# Designing a nanobody against an ester cyclase

The target is an ester cyclase from the Terrabacteria group: MFDKKANIAAQEAFGEAVNTGDLDAFDGLVDPKSVDHDPAPGQQPGPEGYKQFFTEMRTAFPDLHIEVENLVADDDQVAFAYTLTGTHEGPFQGHEATGKSVQVRGLQISRFADGKLTERWGSTDEVGILTQLGVN

The starting nanobody, numbered sequentially like the target, is: DVQLQASGGGSVQAGGSLRLSCVASQNVSDIPIMGWYRQVPGSQRERVALIIFGGTNYAGSVEGRFTISRDNAKNSIYLQMNNLKPEDSAVYYCRAYALGSYWGQGTQVTVSS

This is the structural model for those sequences.
């Protein structure tokens, strides 16, 4: 059983999969029975839910980037604040591409076991995204 | 800080096999995630295989042909590459996630028809 170093490493690998669009990496990083306490509408359980969500996000924002700003961890969980950036170049929540860039804050708590994500709580400032896109 | 030294690249004919090795400056049993990536000129590095506590993960294009393994006694990870194809030609890099991301030097693999 690994310590907090292992949990941080797993979270770093997850973040890189998001930032590079290598979403099939989630099959090794997310437990099939993982629970998301703050799921996107219609999100499937496990790795497929994250693949679906980030496919949609990267369609809307092909240059999607998540940068970790602050992180705390223990032998069980990782909690972090991040900045999400991207340029709106595809459909997002029913809004066609505006060409505008966004920069918003998000926070997440992730629980890990054996190097795999098992639980998540989290929120990204979606109202901030819509405001910066000028569509609300 | 983790230093990684990759080796074992070379030229083979299609259908052949190679085994890559990566020696770490820390005990590999203490490194939670290690893996192999590859890069073709003009492209970004792509994941080939990861070895994670309790499991492995492969890119779809190599699954069933490549095997990643860990040898704690030799402080190494390996990539056994079987049934090699010309599209597997690339520079291969080993990588560690250990409070940061660390890369080895590349080793060239060339597969000819």
């Amino acid at each position: 059983m690994f310590d907090k170093k292992a949990n941080i490493a797993a979270q770093e690998a997850f973040g890189e999969a998001v930032n590079t669009g290598d979403l099939d990496a989630f099959d090794g990083l997310v437990d099939p029975k993982s629970v998301d306490h703050d799921p996107a509408p219609g999100q499937q359980p496990g790795p497929e839910g994250y693949k679906q969500f980030f496919t949609e996000m990267r369609t809307a924002f092909p240059d999607l980037h998540i940068e970790v700003e602050n992180l705390v961890a223990d032998d069980d969980q990782v909690a972090f604040a991040y900045t999400l950036t991207g340029t709106h170049e595809g459909p997002f929540q029913g809004h066609e591409a505006t060409g505008k860039s966004v920069q918003v804050r998000g926070l997440q708590i992730s629980r890990f076991a054996d190097g795999k994500l098992t639980e998540r709580w989290g929120s990204t400032d979606e109202v901030g995204i819509l405001t910066q896109l000028g569509v609300n | 800080d983790v230093q990684l030294q990759a080796s074992g690249g070379g030229s083979v004919q299609a259908g052949g096999s190679l085994r890559l090795s990566c020696v770490a400056s820390q005990n590999v049993s203490d490194i939670p995630i290690m893996g192999w990536y590859r890069q073709v000129p003009g492209s970004q590095r792509e994941r080939v295989a990861l070895i994670i506590f309790g499991g492995t993960n492969y890119a779809g294009s190599v699954e069933g042909r490549f095997t990643i393994s860990r040898d704690n006694a030799k402080n190494s990870i390996y990539l056994q590459m079987n049934n090699l194809k010309p599209e597997d030609s690339a520079v291969y890099y080993c990588r560690a996630y250990a409070l940061g991301s660390y890369w080895g030097q590349g080793t060239q693999v060339t597969v000819s028809s």

All structures and binding outcomes here are computer predictions, not measurements.

## Phe53Ile + Tyr97Glu

What happens when two of the binder's aromatic residues change at once? The pair is expected to hurt badly, so the starting design remains the incumbent. Phe53 in CDR2 rests against target Phe2 and Asp114, while Tyr97 in CDR3 covers target Ala9, Glu12 and Ala13 and hydrogen bonds to Glu16. The variant has no reliable docking position. Placing glutamate beside two target glutamates may cause repulsion, but either edit could be responsible.

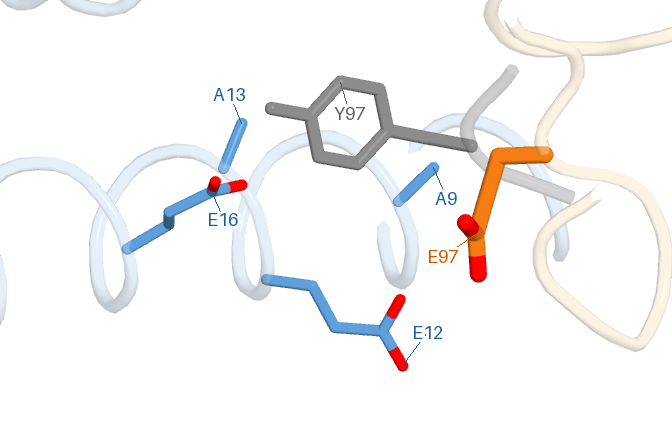
Tyr97Glu near target Ala9, Glu12, Ala13 and Glu16, with the old side chain gray, the new one orange and target residues blue. Dashes in these pictures mark polar contacts in a single prediction; the discussion ignores those that don't recur across predictions.

## Leu99Val

Does a shorter side chain matter at this CDR3 position? No real change is expected, and the incumbent stays. Valine reaches the same target residues as leucine, Lys5 and Ile8, and binder Phe53 adds a contact with target Ala6. Either branched hydrocarbon seems to suit this patch of helix.

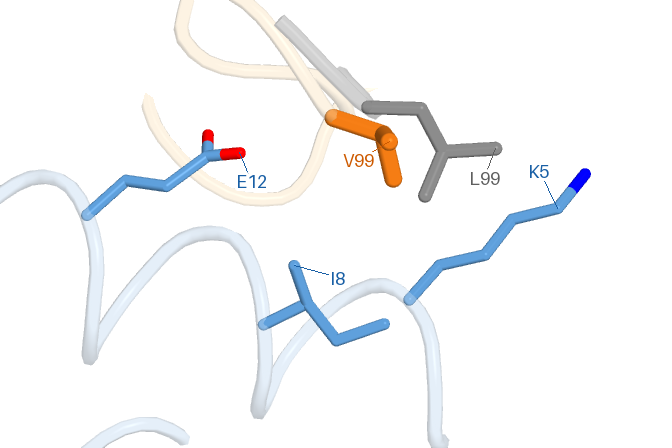
Leu99Val near target Lys5, Ile8 and Glu12.

## Phe53Pro + Tyr97Ala

Can proline and alanine stand in for the two aromatics? This step is expected to hurt severely and is discarded. No dependable complex emerges. Alanine cannot span the target helix from Ala9 to Glu16 as tyrosine does, and proline may distort CDR2, though their effects cannot be separated.

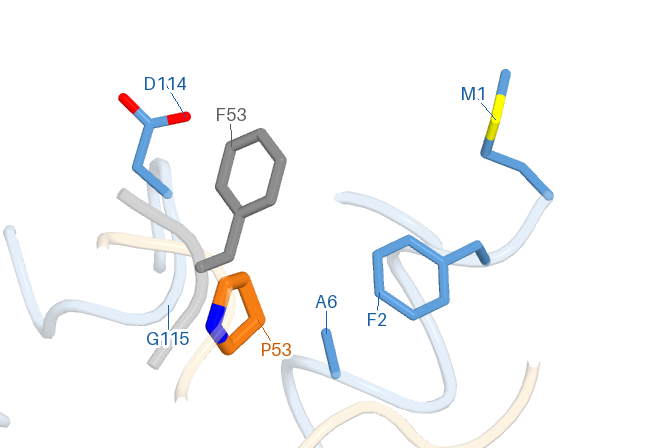
Phe53Pro near target Phe2, Ala6, Asp114 and Gly115.

## Pro32Leu + Tyr97Lys

How about leucine in CDR1 with a positive charge in CDR3? Together they are expected to hurt greatly, leaving the incumbent in place. Binder Pro32 normally nestles against target Lys5, Ala6 and Ala9, but the variant finds no convincing placement. Lysine could in principle pair with target Glu12 or Glu16; any such benefit apparently fails to offset losing the proline, the tyrosine ring, or both.

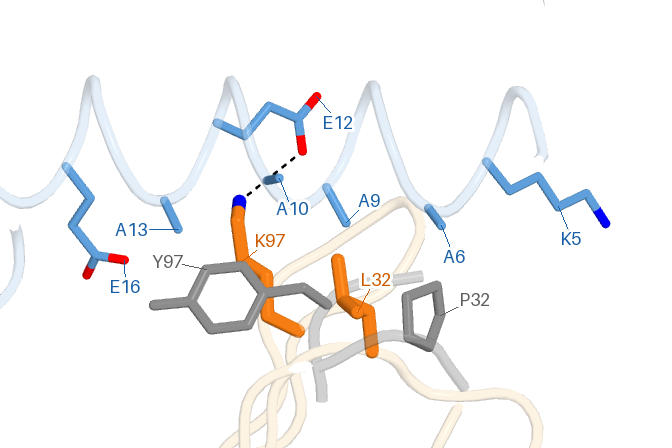
Tyr97Lys and Pro32Leu near target Lys5, Ala6, Ala9, Glu12, Ala13 and Glu16.

## Phe53His

What does a smaller, more polar ring do in CDR2? It is expected to help, and this design becomes the incumbent. Histidine only grazes target Phe2 and Asp114, where phenylalanine sat firmly, while binder Pro32 gains contact with Phe2. Histidine may be a better neighbour for the acidic Asp114, or may let CDR1 settle closer.

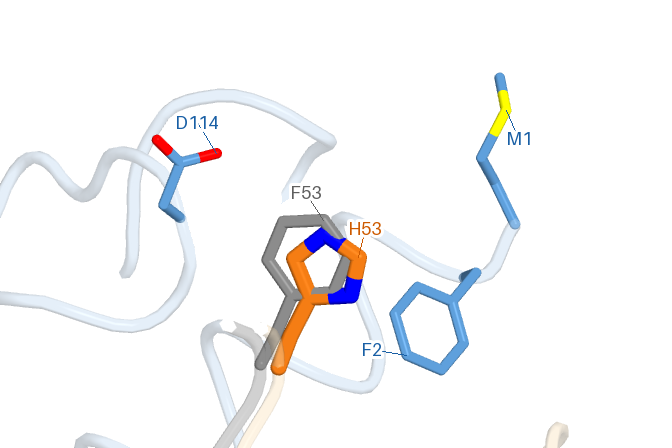
Phe53His near target Met1, Phe2 and Asp114.

## Pro32Phe

Is there room for an aromatic ring in this part of CDR1? The edit is expected to hurt heavily and is dropped. Proline fits against target Phe2, Lys5, Ala6 and Ala9, whereas phenylalanine leaves the binding arrangement unresolved. Because this edit comes alone, it points directly to position 32, where proline's compactness or its rigid backbone probably matters.

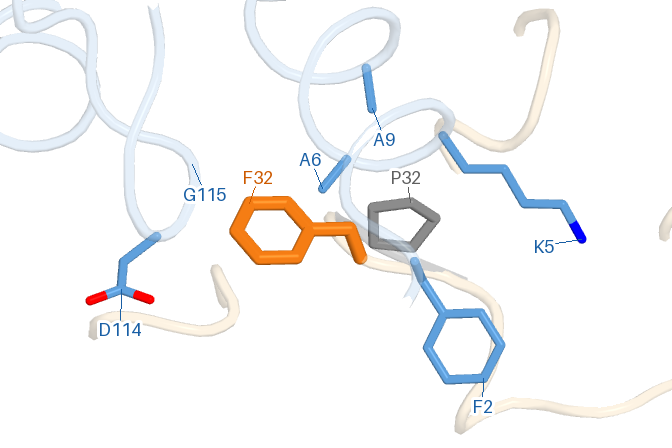
Pro32Phe near target Phe2, Lys5, Ala6, Ala9, Asp114 and Gly115.

## Gly55Ser + Tyr97Phe

What follows from adding a hydroxyl in CDR2 and removing one in CDR3? The combination is expected to help, and both edits join the incumbent. Gly55 has no lasting target contact, and its serine replacement just brushes target Lys116. Phe97 gives up the hydrogen bond to target Glu16 but still covers Ala9, Glu12 and Ala13, while binder Ile52 picks up contact with target Gly28. The hydrogen bond appears dispensable, although neither edit can claim the gain alone.

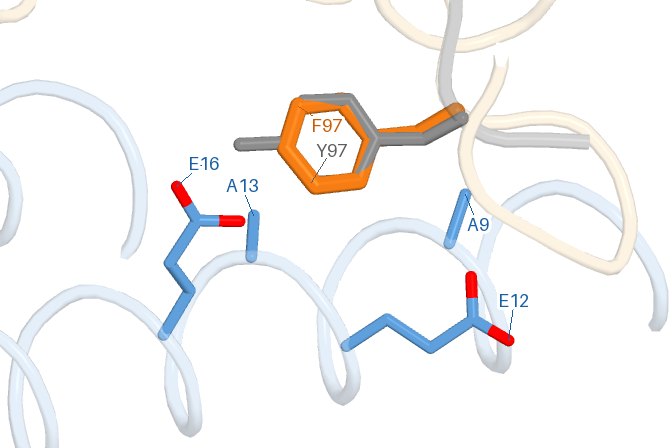
Tyr97Phe near target Ala9, Glu12, Ala13 and Glu16.

## Ala98Asp

How does the binder fare with a negative charge here in CDR3? Aspartate is expected to help and is carried forward. Alanine hardly reaches target Lys5, but aspartate forms a salt bridge with it. That pairing seems to outweigh the losses: binder Ile33 leaves target Ala10, Leu99 leaves target Ile8, and the backbone of Gly100 stops hydrogen bonding to target Glu12.

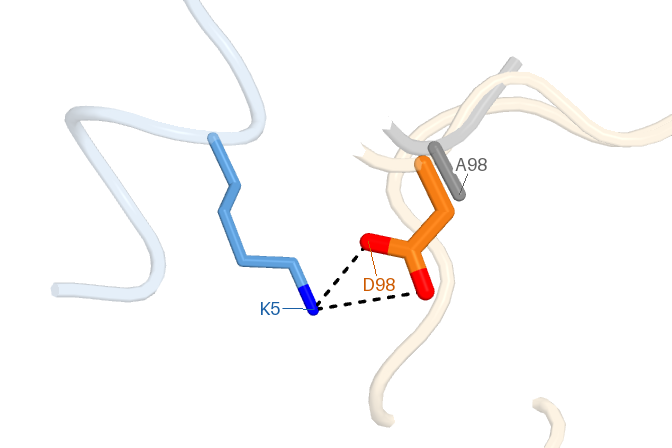
Ala98Asp near target Lys5.

## Ile33Val + Ile52Thr

Suppose two isoleucines shrink, one in CDR1 and one in CDR2? This is expected to hurt, so the incumbent holds. Val33 keeps the contact with target Ala9. Thr52 lacks isoleucine's contacts with target Gly28 and Leu29, and binder His53 slips off target Asp114. The visible changes are in CDR2, but that does not establish which edit carries the cost.

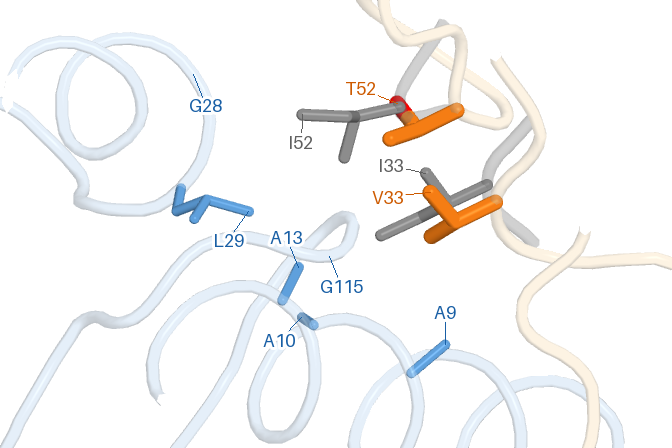
Ile33Val and Ile52Thr near target Ala9, Ala10, Ala13, Gly28, Leu29 and Gly115.

## Gly100Tyr

What if a CDR3 glycine acquires a large ring? The edit is expected to hurt and is set aside. Tyrosine, like glycine, only skims target Glu12, and binder Ile33 regains target Ala10. These contacts do not explain the decline; perhaps the loop needs glycine's flexibility.

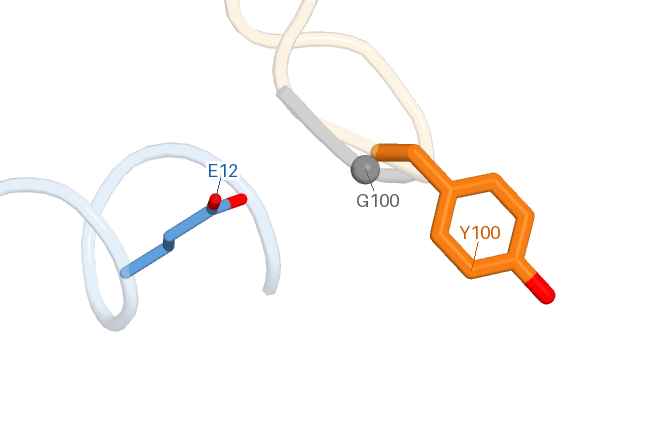
Gly100Tyr near target Glu12.

## Ile31Arg

What does arginine bring to CDR1? It is expected to hurt sharply, and the incumbent is unchanged. Isoleucine lightly touches target Phe2, whereas arginine puts a positive charge close to target Lys5. Binder Asp30 loses its backbone hydrogen bond to Lys5, and Pro32 loses Lys5 and Ala9, though Ile33 gains target Ala10. Repulsion plausibly pushes the loop out of position.

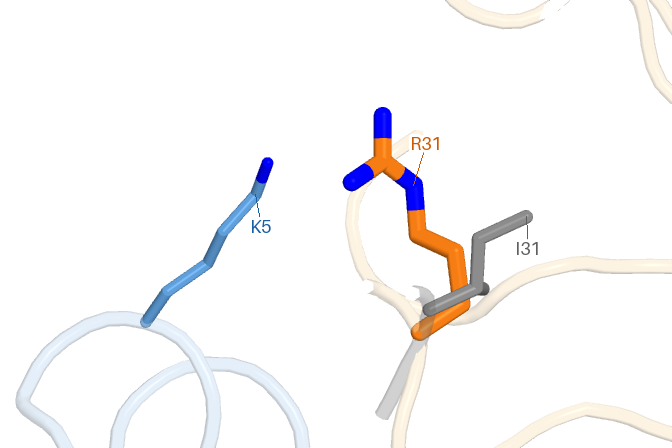
Ile31Arg near target Lys5.

## Ile33Val + Asp98Leu

And valine in CDR1 combined with leucine in CDR3? The pair is expected to hurt a great deal and is not kept. Val33 still meets target Ala9, while Leu98 lies against target Lys5 without the salt bridge. Lys5 also loses binder Leu99 and the backbone hydrogen bond from Asp30. Binder Arg95, Leu99 and Gly100 gain contacts with target Glu16, Ile8 and Glu12, respectively. Losing the charge pair is a likely cause, given the Ala98Asp result, but valine may contribute.

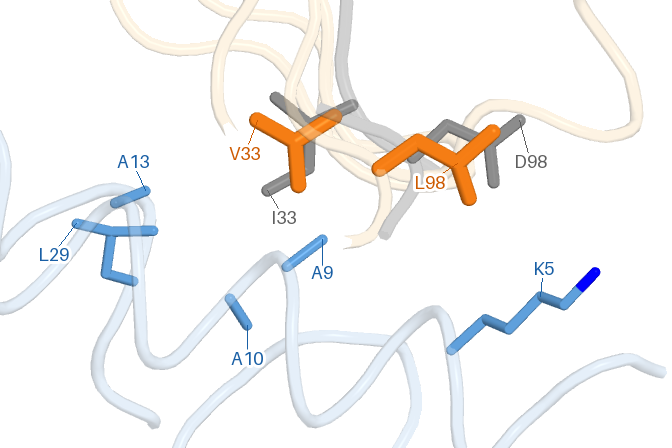
Ile33Val and Asp98Leu near target Lys5, Ala9, Ala10, Ala13 and Leu29.

## Pro32Ile + Asn57Phe

Do larger hydrophobic residues suit CDR1 and CDR2? They are expected to hurt substantially, so the incumbent stands. Ile32 keeps target Phe2 and Ala6 but trades Lys5 and Ala9 for Asp114 and Gly115. Phe57 extends asparagine's contact with target Gly28 to Asp24, Ala25 and Asp27. Amid other shifts, binder Asp30 loses its hydrogen bond to target Lys5, Ile33 loses target Ala9, and Ile52 loses target Leu29. Displacing CDR1 may cost more than the new contacts return, as may a greasy ring beside aspartates.

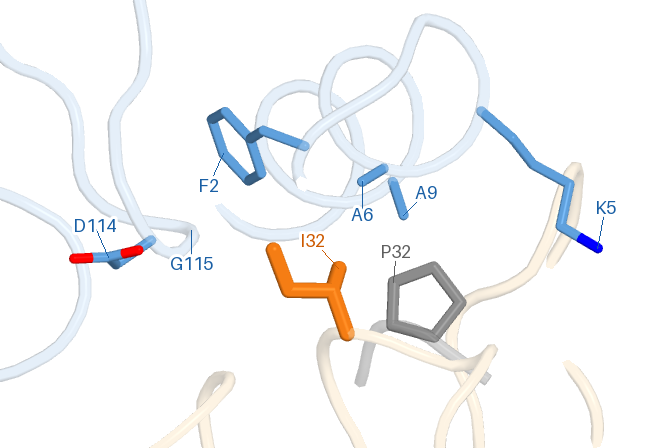
Pro32Ile near target Phe2, Lys5, Ala6, Ala9, Asp114 and Gly115.

## Ser29His

Does a ring matter at this CDR1 position? It is expected to make little difference, and serine stays. Both residues make only glancing contact with target Phe2, suggesting that the position lies at the fringe of the interface.

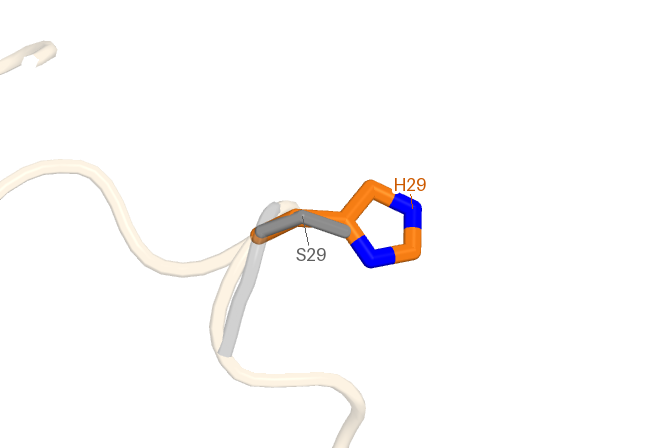
Ser29His, with no target residue close enough to be drawn.

## Ile52Ser

What about a small polar residue at position 52 of CDR2? The expected effect is roughly neutral, and the incumbent is retained. Serine gives up target Gly28 and Leu29, and binder His53 loses target Asp114. Ile33Val + Ile52Thr loses the same contacts, so these probably do not explain that step's decline. Val33 or something specific to threonine is more suspect.

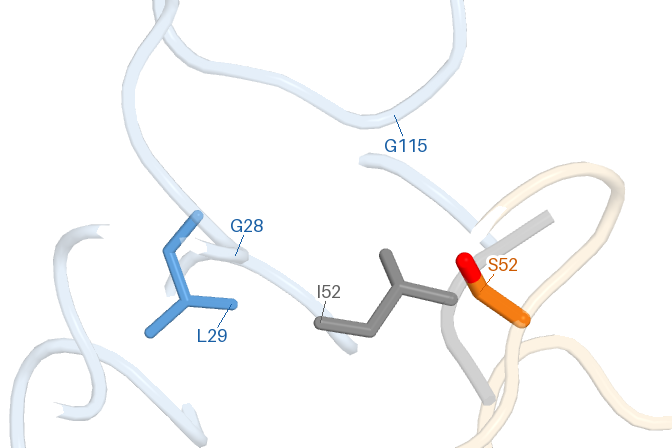
Ile52Ser near target Gly28, Leu29 and Gly115.

## What this target wants

The best design carries Phe53His + Gly55Ser + Tyr97Phe + Ala98Asp. It has a confidently modelled interface and is predicted to bind far better than the start.

Its sequence is: DVQLQASGGGSVQAGGSLRLSCVASQNVSDIPIMGWYRQVPGSQRERVALIIHGSTNYAGSVEGRFTISRDNAKNSIYLQMNNLKPEDSAVYYCRAFDLGSYWGQGTQVTVSS

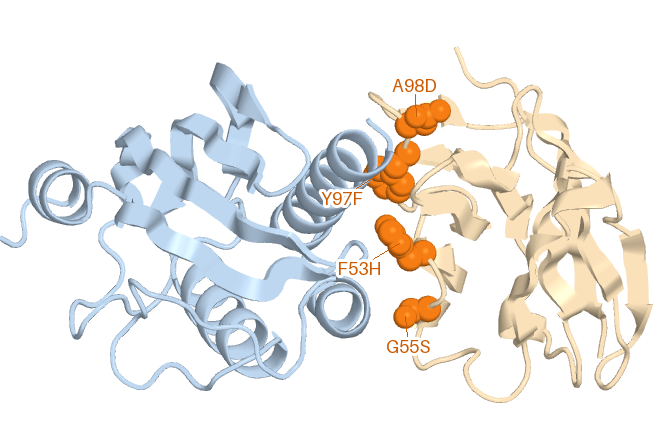
The final complex, with the target pale blue, the binder pale orange and the side chains that differ from the start as orange spheres.

The predictions favor a close fit along the target helix from Phe2 to Glu16. On the binder, that means compact proline at 32, an aromatic ring at 97 over target Ala9, Glu12 and Ala13, and aspartate at 98 paired with target Lys5, which also hydrogen bonds to the backbone of binder Asp30. Histidine is preferred to phenylalanine at 53, beside target Asp114. Binder Arg47 and Arg95 form salt bridges with target Asp22 and Glu16, though neither is tested by an edit.

Binder positions 29, 52 and 99 tolerate the single replacements tried. The predictions argue against bulk at 32 or 100 and positive charge at 31, near target Lys5. Less certainly, since these edits come only in pairs, they discourage shortening Ile33 or removing the ring at 97.